Biochemist: The target is a BolA family protein from Alteromonadaceae, and the binder is a nanobody. Residues are numbered sequentially along each chain.
Target sequence: MEISEIEALLKDKLELTEVYVKGEGSHYTVIAVSDSFNKMSRVQRQQAVYGPLQDKISDGTMHAISIKTFSEADWQRERQFHLPQ
Starting nanobody sequence: QVQLVESGGGSVQAGGSLRLSCAASGKISIIFSMGWFRQAPGKEREGVAALNTRGSSTYYADSVKGRFTVSLDNAKNTVYLQMNSLKPEDTALYYCAAGLNADLETLEPEDMLYWGQGTQVTVSA

Here is the predicted structure of the unmutated complex.
């Protein structure tokens, strides 16, 4: 499954400001940015990102998922540590 | 729903060993991390050790590195904590926990979705 397809799915379902997906084999890291996360607990943020991906997890397309979530302000400070640029 | 059942707690003298077990049942296909937390009287619950259920990455608190080993038996959906060279300061109620996130950079209670009831470990001088 293409990384860009996962990013598009998440952006379509979750009203994210930014999303980045990294793949290493069948293991994926999802970075999701939205101020909507400010009103959520850490587990709620995980569940929000996990929700759109459940079918792909269940059918084995995505074997393991690491989730990182940020507010827009936090992302401004942290993006240099997570993106290759 | 995921259910976690701990076992293996008990009393030992300092320098001794114990092995804790945590059997998971229910919708375990959604669990990407499993591990152990502990809480001593009057202290906050702290992360001890955890692993990625779908890979090889692990977390260990600095206070237990080299003494404790976390491992997983996939066939039994059971995570273990081997505790060697036990010290009185390891005395605590030990909890099994499971989460949706495979990221183990930190191990904090706020990241875990499911919890066991706890098993007591007491280490006497």
């Amino acid at each position: 499954m293409e990384i860009s397809e996962i990013e598009a799915l998440l952006k379509d379902k979750l009203e994210l400001t930014e999303v980045y997906v990294k793949g290493e084999g069948s293991h994926y890291t999802v970075i999701a940015v939205s101020d909507s996360f400010n009103k959520m607990s850490r587990v709620q943020r995980q569940q929000a990102v996990y929700g759109p991906l459940q079918d792909k997890i269940s059918d084995g397309t995505m074997h393991a998922i690491s989730i990182k979530t940020f507010s827009e302000a936090d992302w401004q400070r942290e993006r240099q540590f997570h993106l290759p640029q | 729903q995921v259910q976690l059942v701990e076992s293996g707690g008990g009393s030992v003298q300092a320098g001794g060993s114990l092995r804790l077990s945590c059997a998971a049942s229910g919708k375990i296909s959604i669990i990407f991390s499993m591990g152990w937390f502990r809480q001593a009287p009057g202290k906050e619950r702290e992360g001890v050790a955890a692993l990625n259920t779908r890979g090889s990455s692990t977390y260990y608190a600095d206070s237990v590195k080299g003494r404790f080993t976390v491992s997983l038996d996939n066939a039994k959906n059971t995570v273990y904590l081997q505790m060697n060279s036990l010290k009185p300061e390891d005395t605590a109620l030990y909890y099994c926990a499971a989460g949706l996130n495979a990221d183990l950079e930190t191990l904090e209670p706020e990241d875990m979705l499911y919890w066991g009831q706890g098993t007591q470990v007491t280490v006497s001088a």

Structural biologist: One caution applies throughout: the structures and the binding effects we discuss are computed predictions, not measurements.

Biochemist: Take two swaps in the binder's CDR3, Leu100 to Met and Asp111 to Leu. Do they strengthen or weaken the complex with the target?

Structural biologist: They weaken it, by a large predicted margin, so the starting design remains the running best. There, binder Leu100 packs against target Gln47 and Tyr50, while binder Asp111 forms a salt bridge with target Arg42. Leucine has no charge to offer that arginine, which probably hurts. The variant's pose is too uncertain to show new contacts, and the two swaps can't be separated.

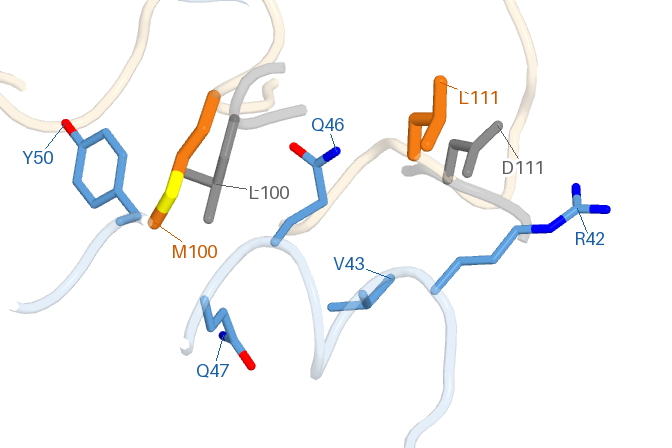
Leu100 to Met and Asp111 to Leu, old side chains gray and new ones orange, near target Arg42, Val43, Gln46, Gln47 and Tyr50 in blue. These views use one predicted model apiece and draw its polar contacts as dashes; the discussion ignores those that don't recur across predictions.

Biochemist: Would the binder bind better or worse after Asp103 to Val with Glu108 to Arg, both in CDR3?

Structural biologist: Worse, and by a lot, according to the prediction. The starting design stays in front. Its Asp103 pairs with target Lys68 and contacts target Ser66, including a hydrogen bond from the binder's backbone. Its Glu108 pairs with target Arg42. Valine is neutral, and arginine would face another positive charge, so lost charge pairing is the likely reason. No trustworthy pose shows what replaces it.

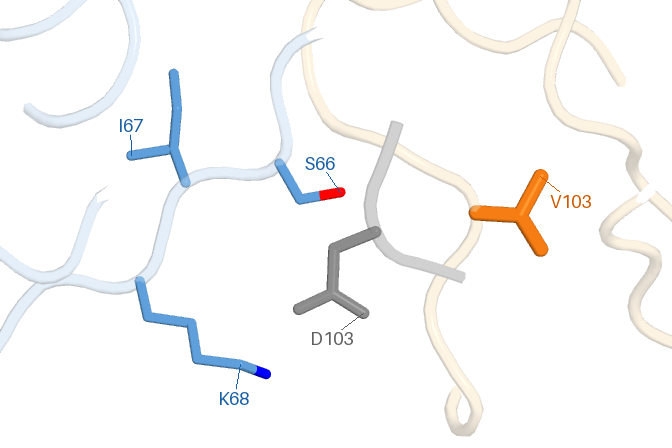
Asp103 to Val, laid onto the earlier design's pose, near target Ser66, Ile67 and Lys68.

Biochemist: Can you please tell me, is the Arg54 to His variant, changed in CDR2, better, worse, or the same as the running best for binding the target?

Structural biologist: About the same, by prediction, so the starting design is kept. Arg54's side chain hydrogen-bonds to the backbone of target His63 and packs on target His63 and Ala64. His54 keeps the hydrogen bond and the His63 contact but loses Ala64. Binder Phe32 now also touches His63. Histidine is polar too, which may be why little changes.

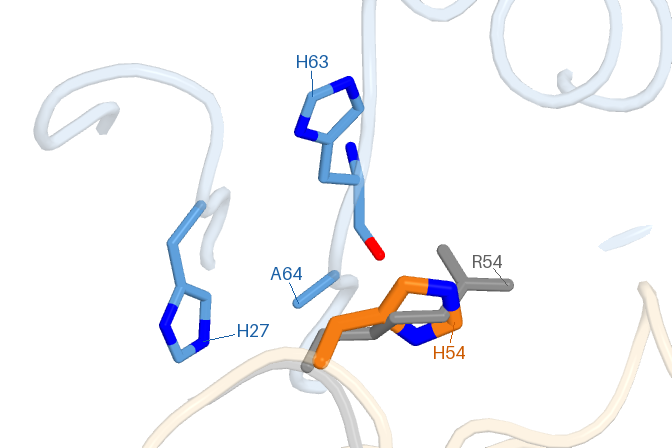
Arg54 to His near target His27, His63 and Ala64.

Biochemist: How would you characterise the impact of Gly55 to Asp in CDR2, together with Leu100 to Phe in CDR3, on the bound state?

Structural biologist: The bound state is destabilised, the model predicts, and the running best is unchanged. Gly55 has no steady contact with the target, whereas Leu100 sits on target Gln47 and Tyr50. Phenylalanine is bulkier than leucine and may fit poorly there, but the added aspartate could also contribute. The pose is too unsure to decide.

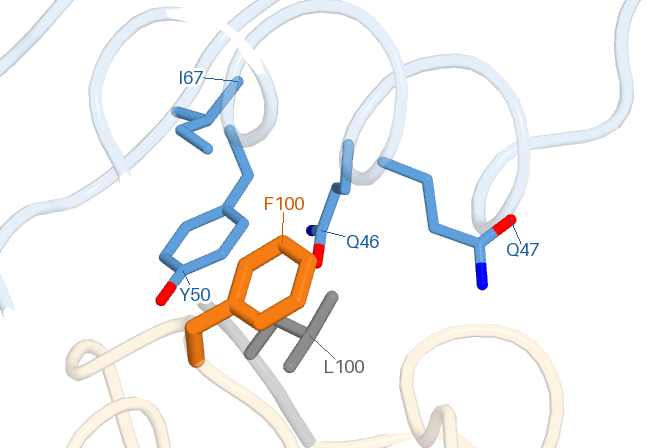
Leu100 to Phe near target Gln46, Gln47, Tyr50 and Ile67.

Biochemist: I'm planning to introduce Asn101 to Asp and Asp103 to Leu, both in CDR3. What happens to binding?

Structural biologist: Predicted binding decreases sharply, and the starting design carries on. Binder Asn101 packs on target Ser66 and Ile67, and its side chain hydrogen-bonds to Ile67's backbone. Asp103 supplies the salt bridge to target Lys68. Leucine cannot replace that charge, a probable part of the loss. Asn101 to Asp may matter as well, but with no dependable pose its share is unknown.

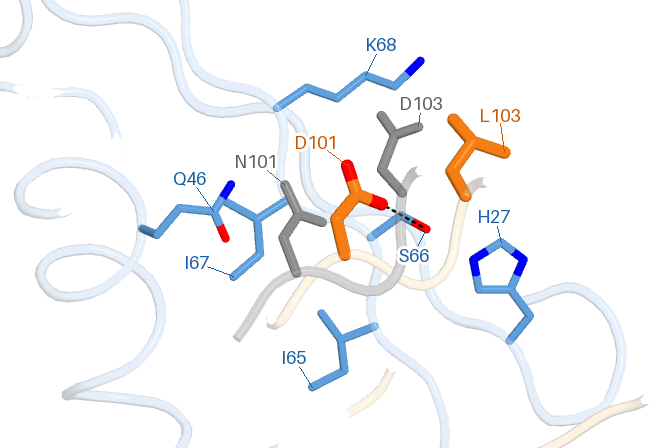
Asn101 to Asp and Asp103 to Leu near target His27, Gln46, Ile65, Ser66, Ile67 and Lys68.

Biochemist: Does pairing Arg54 to Ser in CDR2 with Leu100 to Ile in CDR3 strengthen or weaken the complex?

Structural biologist: It strengthens it, by prediction, and this variant becomes the running best. Ser54 gives up arginine's hydrogen bond to the backbone of target His63 and makes only slight contact with target His27 and Ala64. Ile100 keeps target Gln47 and Tyr50 and adds Gln46. Phe32 also gains contact with His63. The wider contact at position 100 may help, though the paired swaps leave the credit open.

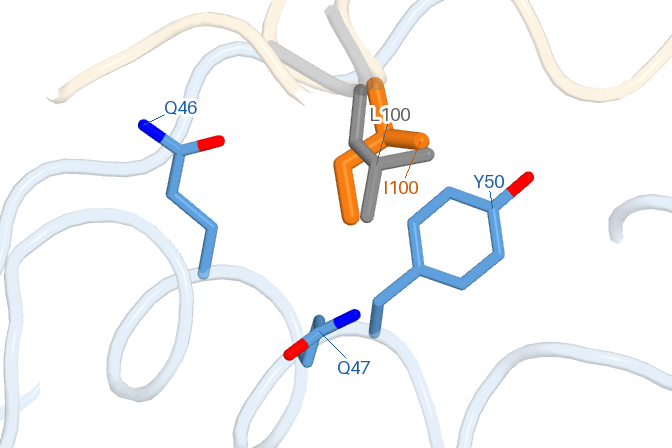
Leu100 to Ile near target Gln46, Gln47 and Tyr50.

Biochemist: Would the binder bind better or worse after Asn101 to Met and Glu105 to Gln, both in CDR3?

Structural biologist: Much worse, apparently, in the model's ranking; the variant with Ser54 and Ile100 stays the running best. Asn101 there packs on target Gln46 and Ile67 and hydrogen-bonds to Ile67's backbone. Glu105 forms a salt bridge with target Lys68. Methionine cannot make that hydrogen bond and glutamine carries no charge, so both swaps plausibly cost something. The variant's own contacts can't be read with confidence.

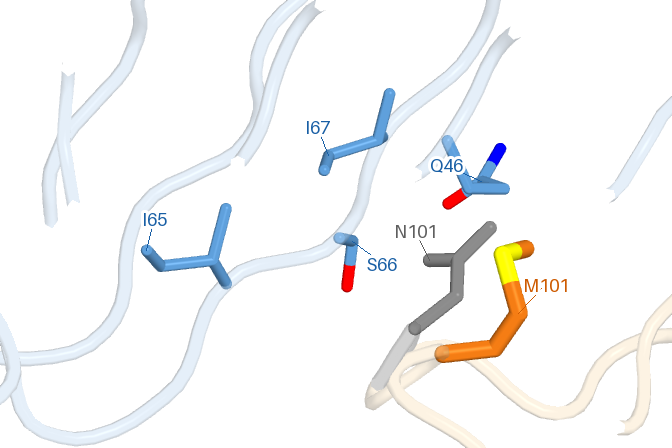
Asn101 to Met near target Gln46, Ile65, Ser66 and Ile67.

Biochemist: Is a variant with Ser54 to Arg in CDR2 and Gly99 to Lys in CDR3 better, worse, or the same as the running best?

Structural biologist: Better, by prediction, so it takes over as the running best. Arg54 restores the side-chain hydrogen bond to the backbone of target His63 and packs on His63 and Ala64, where serine did little. Lys99 only grazes target Gln46; Gly99 had no steady contact. The recovered arginine contacts are a reasonable explanation, but lysine's contribution isn't isolated.

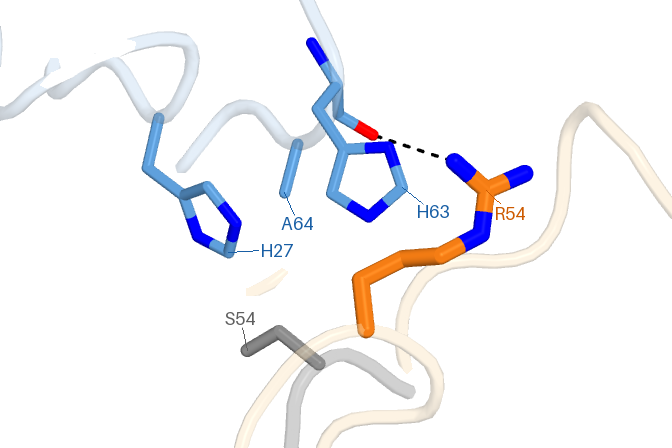
Ser54 to Arg near target His27, His63 and Ala64.

Biochemist: How would you characterise the impact of Ile100 to Phe and Asp103 to Phe, both in CDR3, on the bound state?

Structural biologist: It is strongly destabilised in the prediction, and the running best keeps its place. Ile100 packs on target Gln46, Gln47 and Tyr50, while Asp103 touches target Ser66 and pairs with Lys68. A neutral phenylalanine at 103 cannot form that salt bridge, which likely contributes. The effect of the larger ring at 100 can't be separated, and the modelled pose is unreliable.

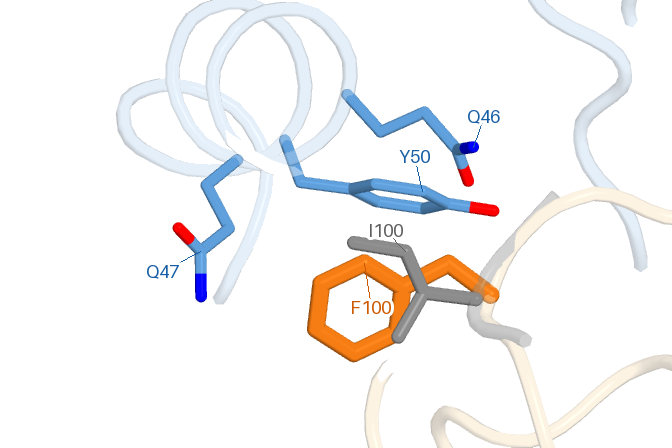
Ile100 to Phe near target Gln46, Gln47 and Tyr50.

Biochemist: I'm planning to introduce Phe32 to Lys in CDR1. What happens to binding?

Structural biologist: Binding decreases a great deal, the model predicts, so Phe32 stays. Phe32 packs on target Ala64 and Ile65. Lys32 loses both and instead hydrogen-bonds to the backbone of target His63, while binder Arg54 loses its own bond to that backbone. This swap stands alone, so the loss belongs to it. Probably a charged chain is a poor substitute for an aromatic one beside alanine and isoleucine.

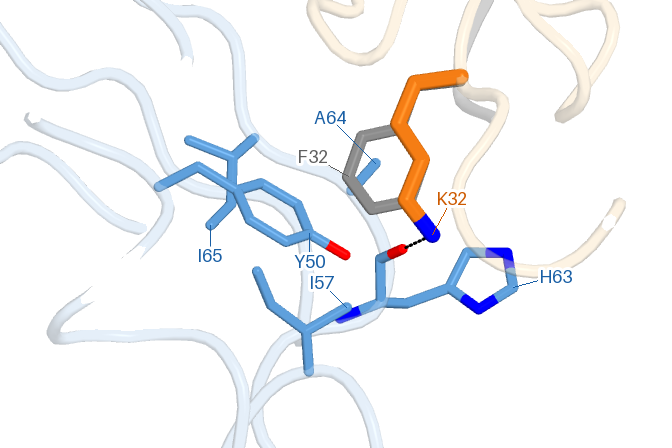
Phe32 to Lys near target Tyr50, Ile57, His63, Ala64 and Ile65.

Biochemist: Do Ile100 to Phe and Ala102 to Ser, both in CDR3, strengthen or weaken the complex?

Structural biologist: They weaken it severely, by prediction; the running best holds. Ile100 contacts target Gln46, Gln47 and Tyr50. Ala102 joins target Ile65 through a backbone-to-backbone hydrogen bond. Serine is a small change, so phenylalanine's extra bulk is the likelier problem, but nothing here isolates it. The pose is too doubtful to tell whether the backbone bond survives.

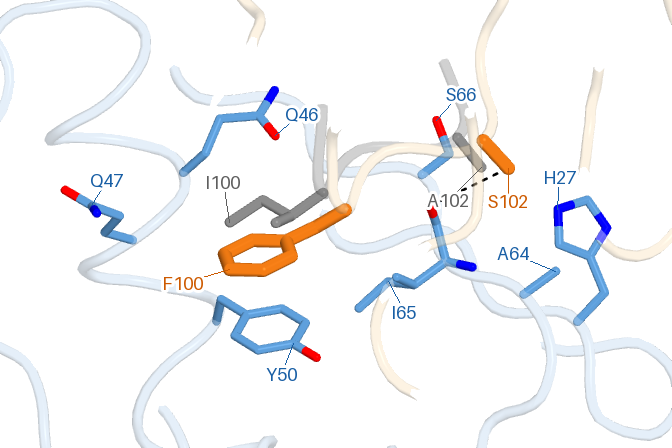
Ile100 to Phe and Ala102 to Ser near target His27, Gln46, Gln47, Tyr50, Ala64, Ile65 and Ser66.

Biochemist: Would the binder bind better or worse after Arg54 to His in CDR2 and Ala102 to Tyr in CDR3?

Structural biologist: Worse, the prediction says, and the running best is retained. Tyr102 keeps the backbone bond to target Ile65 and gains packing on target His27, Ala64, Ile65 and Ser66. His54 still touches target His63 but loses arginine's hydrogen bond to its backbone. That loss may count, but the contacts don't fully explain why so much added packing fails to help.

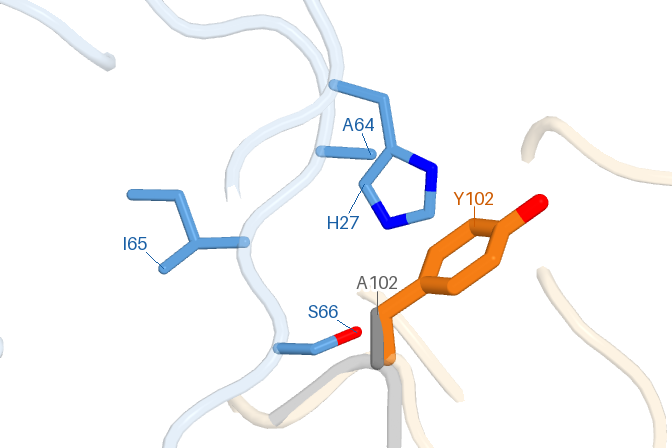
Ala102 to Tyr near target His27, Ala64, Ile65 and Ser66.

Biochemist: Is the variant with Asn101 to Leu and Asp111 to Gly, both in CDR3, better, worse, or the same as the running best?

Structural biologist: Far worse, by prediction, so nothing is carried forward. Asn101 packs on target Gln46 and Ile67 and hydrogen-bonds to Ile67's backbone. Asp111 pairs with target Arg42 and hydrogen-bonds to target Gln46 through both backbone and side chain. Leucine and glycine lack the side-chain groups for these polar links, a likely cause, though the blame can't be divided.

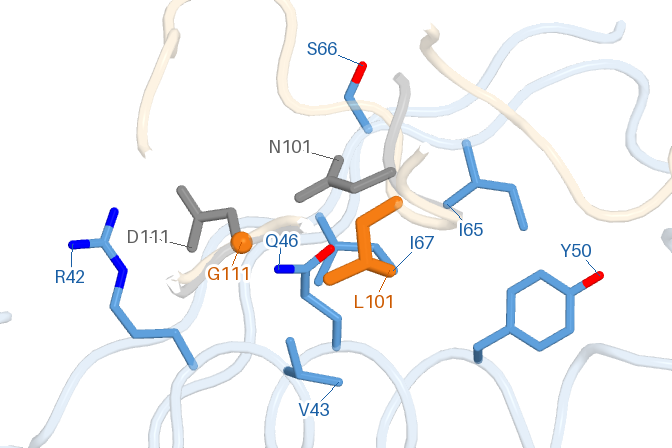
Asn101 to Leu and Asp111 to Gly, laid onto the earlier design's pose, near target Arg42, Val43, Gln46, Tyr50, Ile65, Ser66 and Ile67.

Biochemist: How would you characterise the impact of Lys99 to Glu and Glu105 to Asp, both in CDR3, on the bound state?

Structural biologist: Heavily destabilised, according to the model, and the running best stands. Lys99 only brushes target Gln46, but Glu105 pairs with target Lys68. Aspartate keeps the negative charge on a shorter side chain, so its reach may fall short. The charge reversal at 99 could also matter, and no clear pose settles it.

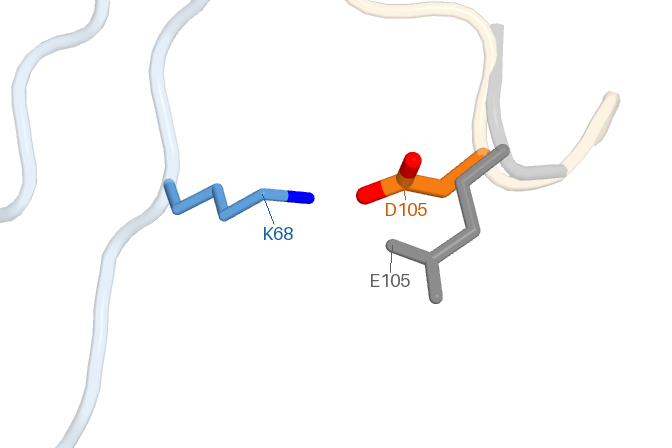
Glu105 to Asp, laid onto the earlier design's pose, near target Lys68.

Biochemist: I'm planning to introduce Ile100 to Phe and Asn101 to Asp, neighbours in CDR3. What happens to binding?

Structural biologist: Predicted binding decreases greatly, and both original residues stay. Ile100 covers target Gln46, Gln47 and Tyr50; Asn101 packs on target Gln46 and Ile67 and hydrogen-bonds to Ile67's backbone. A bulkier ring and a new negative charge both alter this stretch, and either could be responsible. The variant gives no firm contacts to judge by.

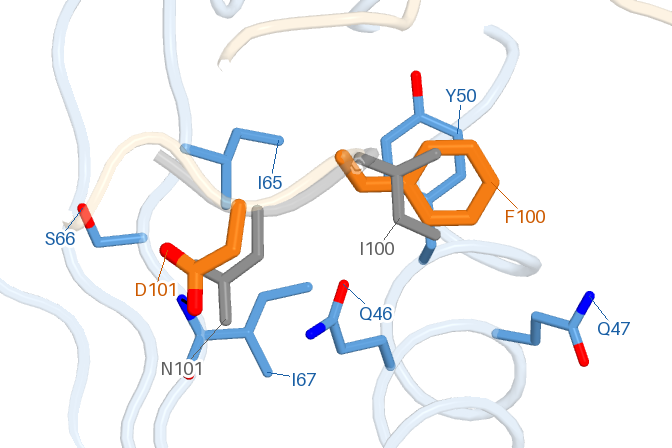
Ile100 to Phe and Asn101 to Asp near target Gln46, Gln47, Tyr50, Ile65, Ser66 and Ile67.

Biochemist: Does Ala102 to Glu in CDR3 strengthen or weaken the complex?

Structural biologist: It strengthens it, by prediction, and becomes the running best. Glu102 keeps the backbone bond to target Ile65, adds a hydrogen bond to target His27, and packs on target Ala64, Ile65 and Ser66. Binder Asn101 also gains a hydrogen bond to target Gln46. As a lone swap, it earns the credit; its longer, polar side chain probably makes use of space that alanine left empty.

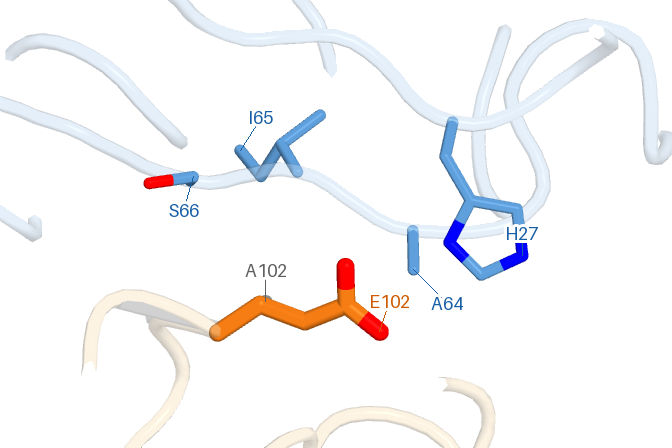
Ala102 to Glu near target His27, Ala64, Ile65 and Ser66.

Biochemist: Which design finishes as the overall best?

Structural biologist: That last variant, which differs from the start by Gly99 to Lys, Leu100 to Ile and Ala102 to Glu. It is predicted to bind far better than the starting design, with moderate confidence in its modelled interface.
Final nanobody sequence: QVQLVESGGGSVQAGGSLRLSCAASGKISIIFSMGWFRQAPGKEREGVAALNTRGSSTYYADSVKGRFTVSLDNAKNTVYLQMNSLKPEDTALYYCAAKINEDLETLEPEDMLYWGQGTQVTVSA

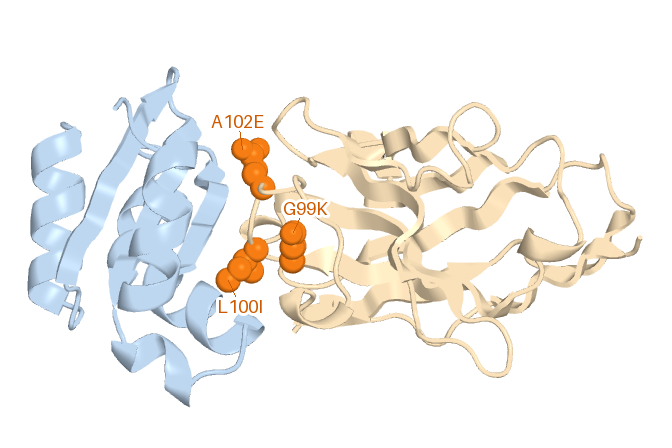
The whole final complex, target pale blue and binder pale orange, with the side chains that differ from the start as orange spheres.

Biochemist: So what does this target want from a binder?

Structural biologist: The predictions favor acidic side chains facing its positive charges: Asp103 and Glu105 toward target Lys68, and Asp111 toward target Arg42. Every replacement tried at these positions ranks far worse, though always alongside another swap. Glu108 also lies by Arg42, and its one paired change to arginine fares badly.

At 100, a medium-sized aliphatic residue is favored. Isoleucine appears in the improved designs, while each variant with phenylalanine, and the one with methionine, loses ground, again in pairs. Asn101 suits the edge formed by target Gln46 and Ile67; Asp, Met and Leu all accompany large losses.

The clearest lessons come from lone swaps: keep aromatic Phe32 against target Ala64 and Ile65, and use Glu102 to reach target His27. Position 54 is more tolerant. Arginine serves well beside target His63, histidine alone is about equal in the starting design, and serine appears in one improved pair.

Avoid removing acids near Lys68 and Arg42, placing a positive charge at 32, or assuming that more packing means stronger binding: the Tyr102 variant gains contacts and is still predicted to be worse.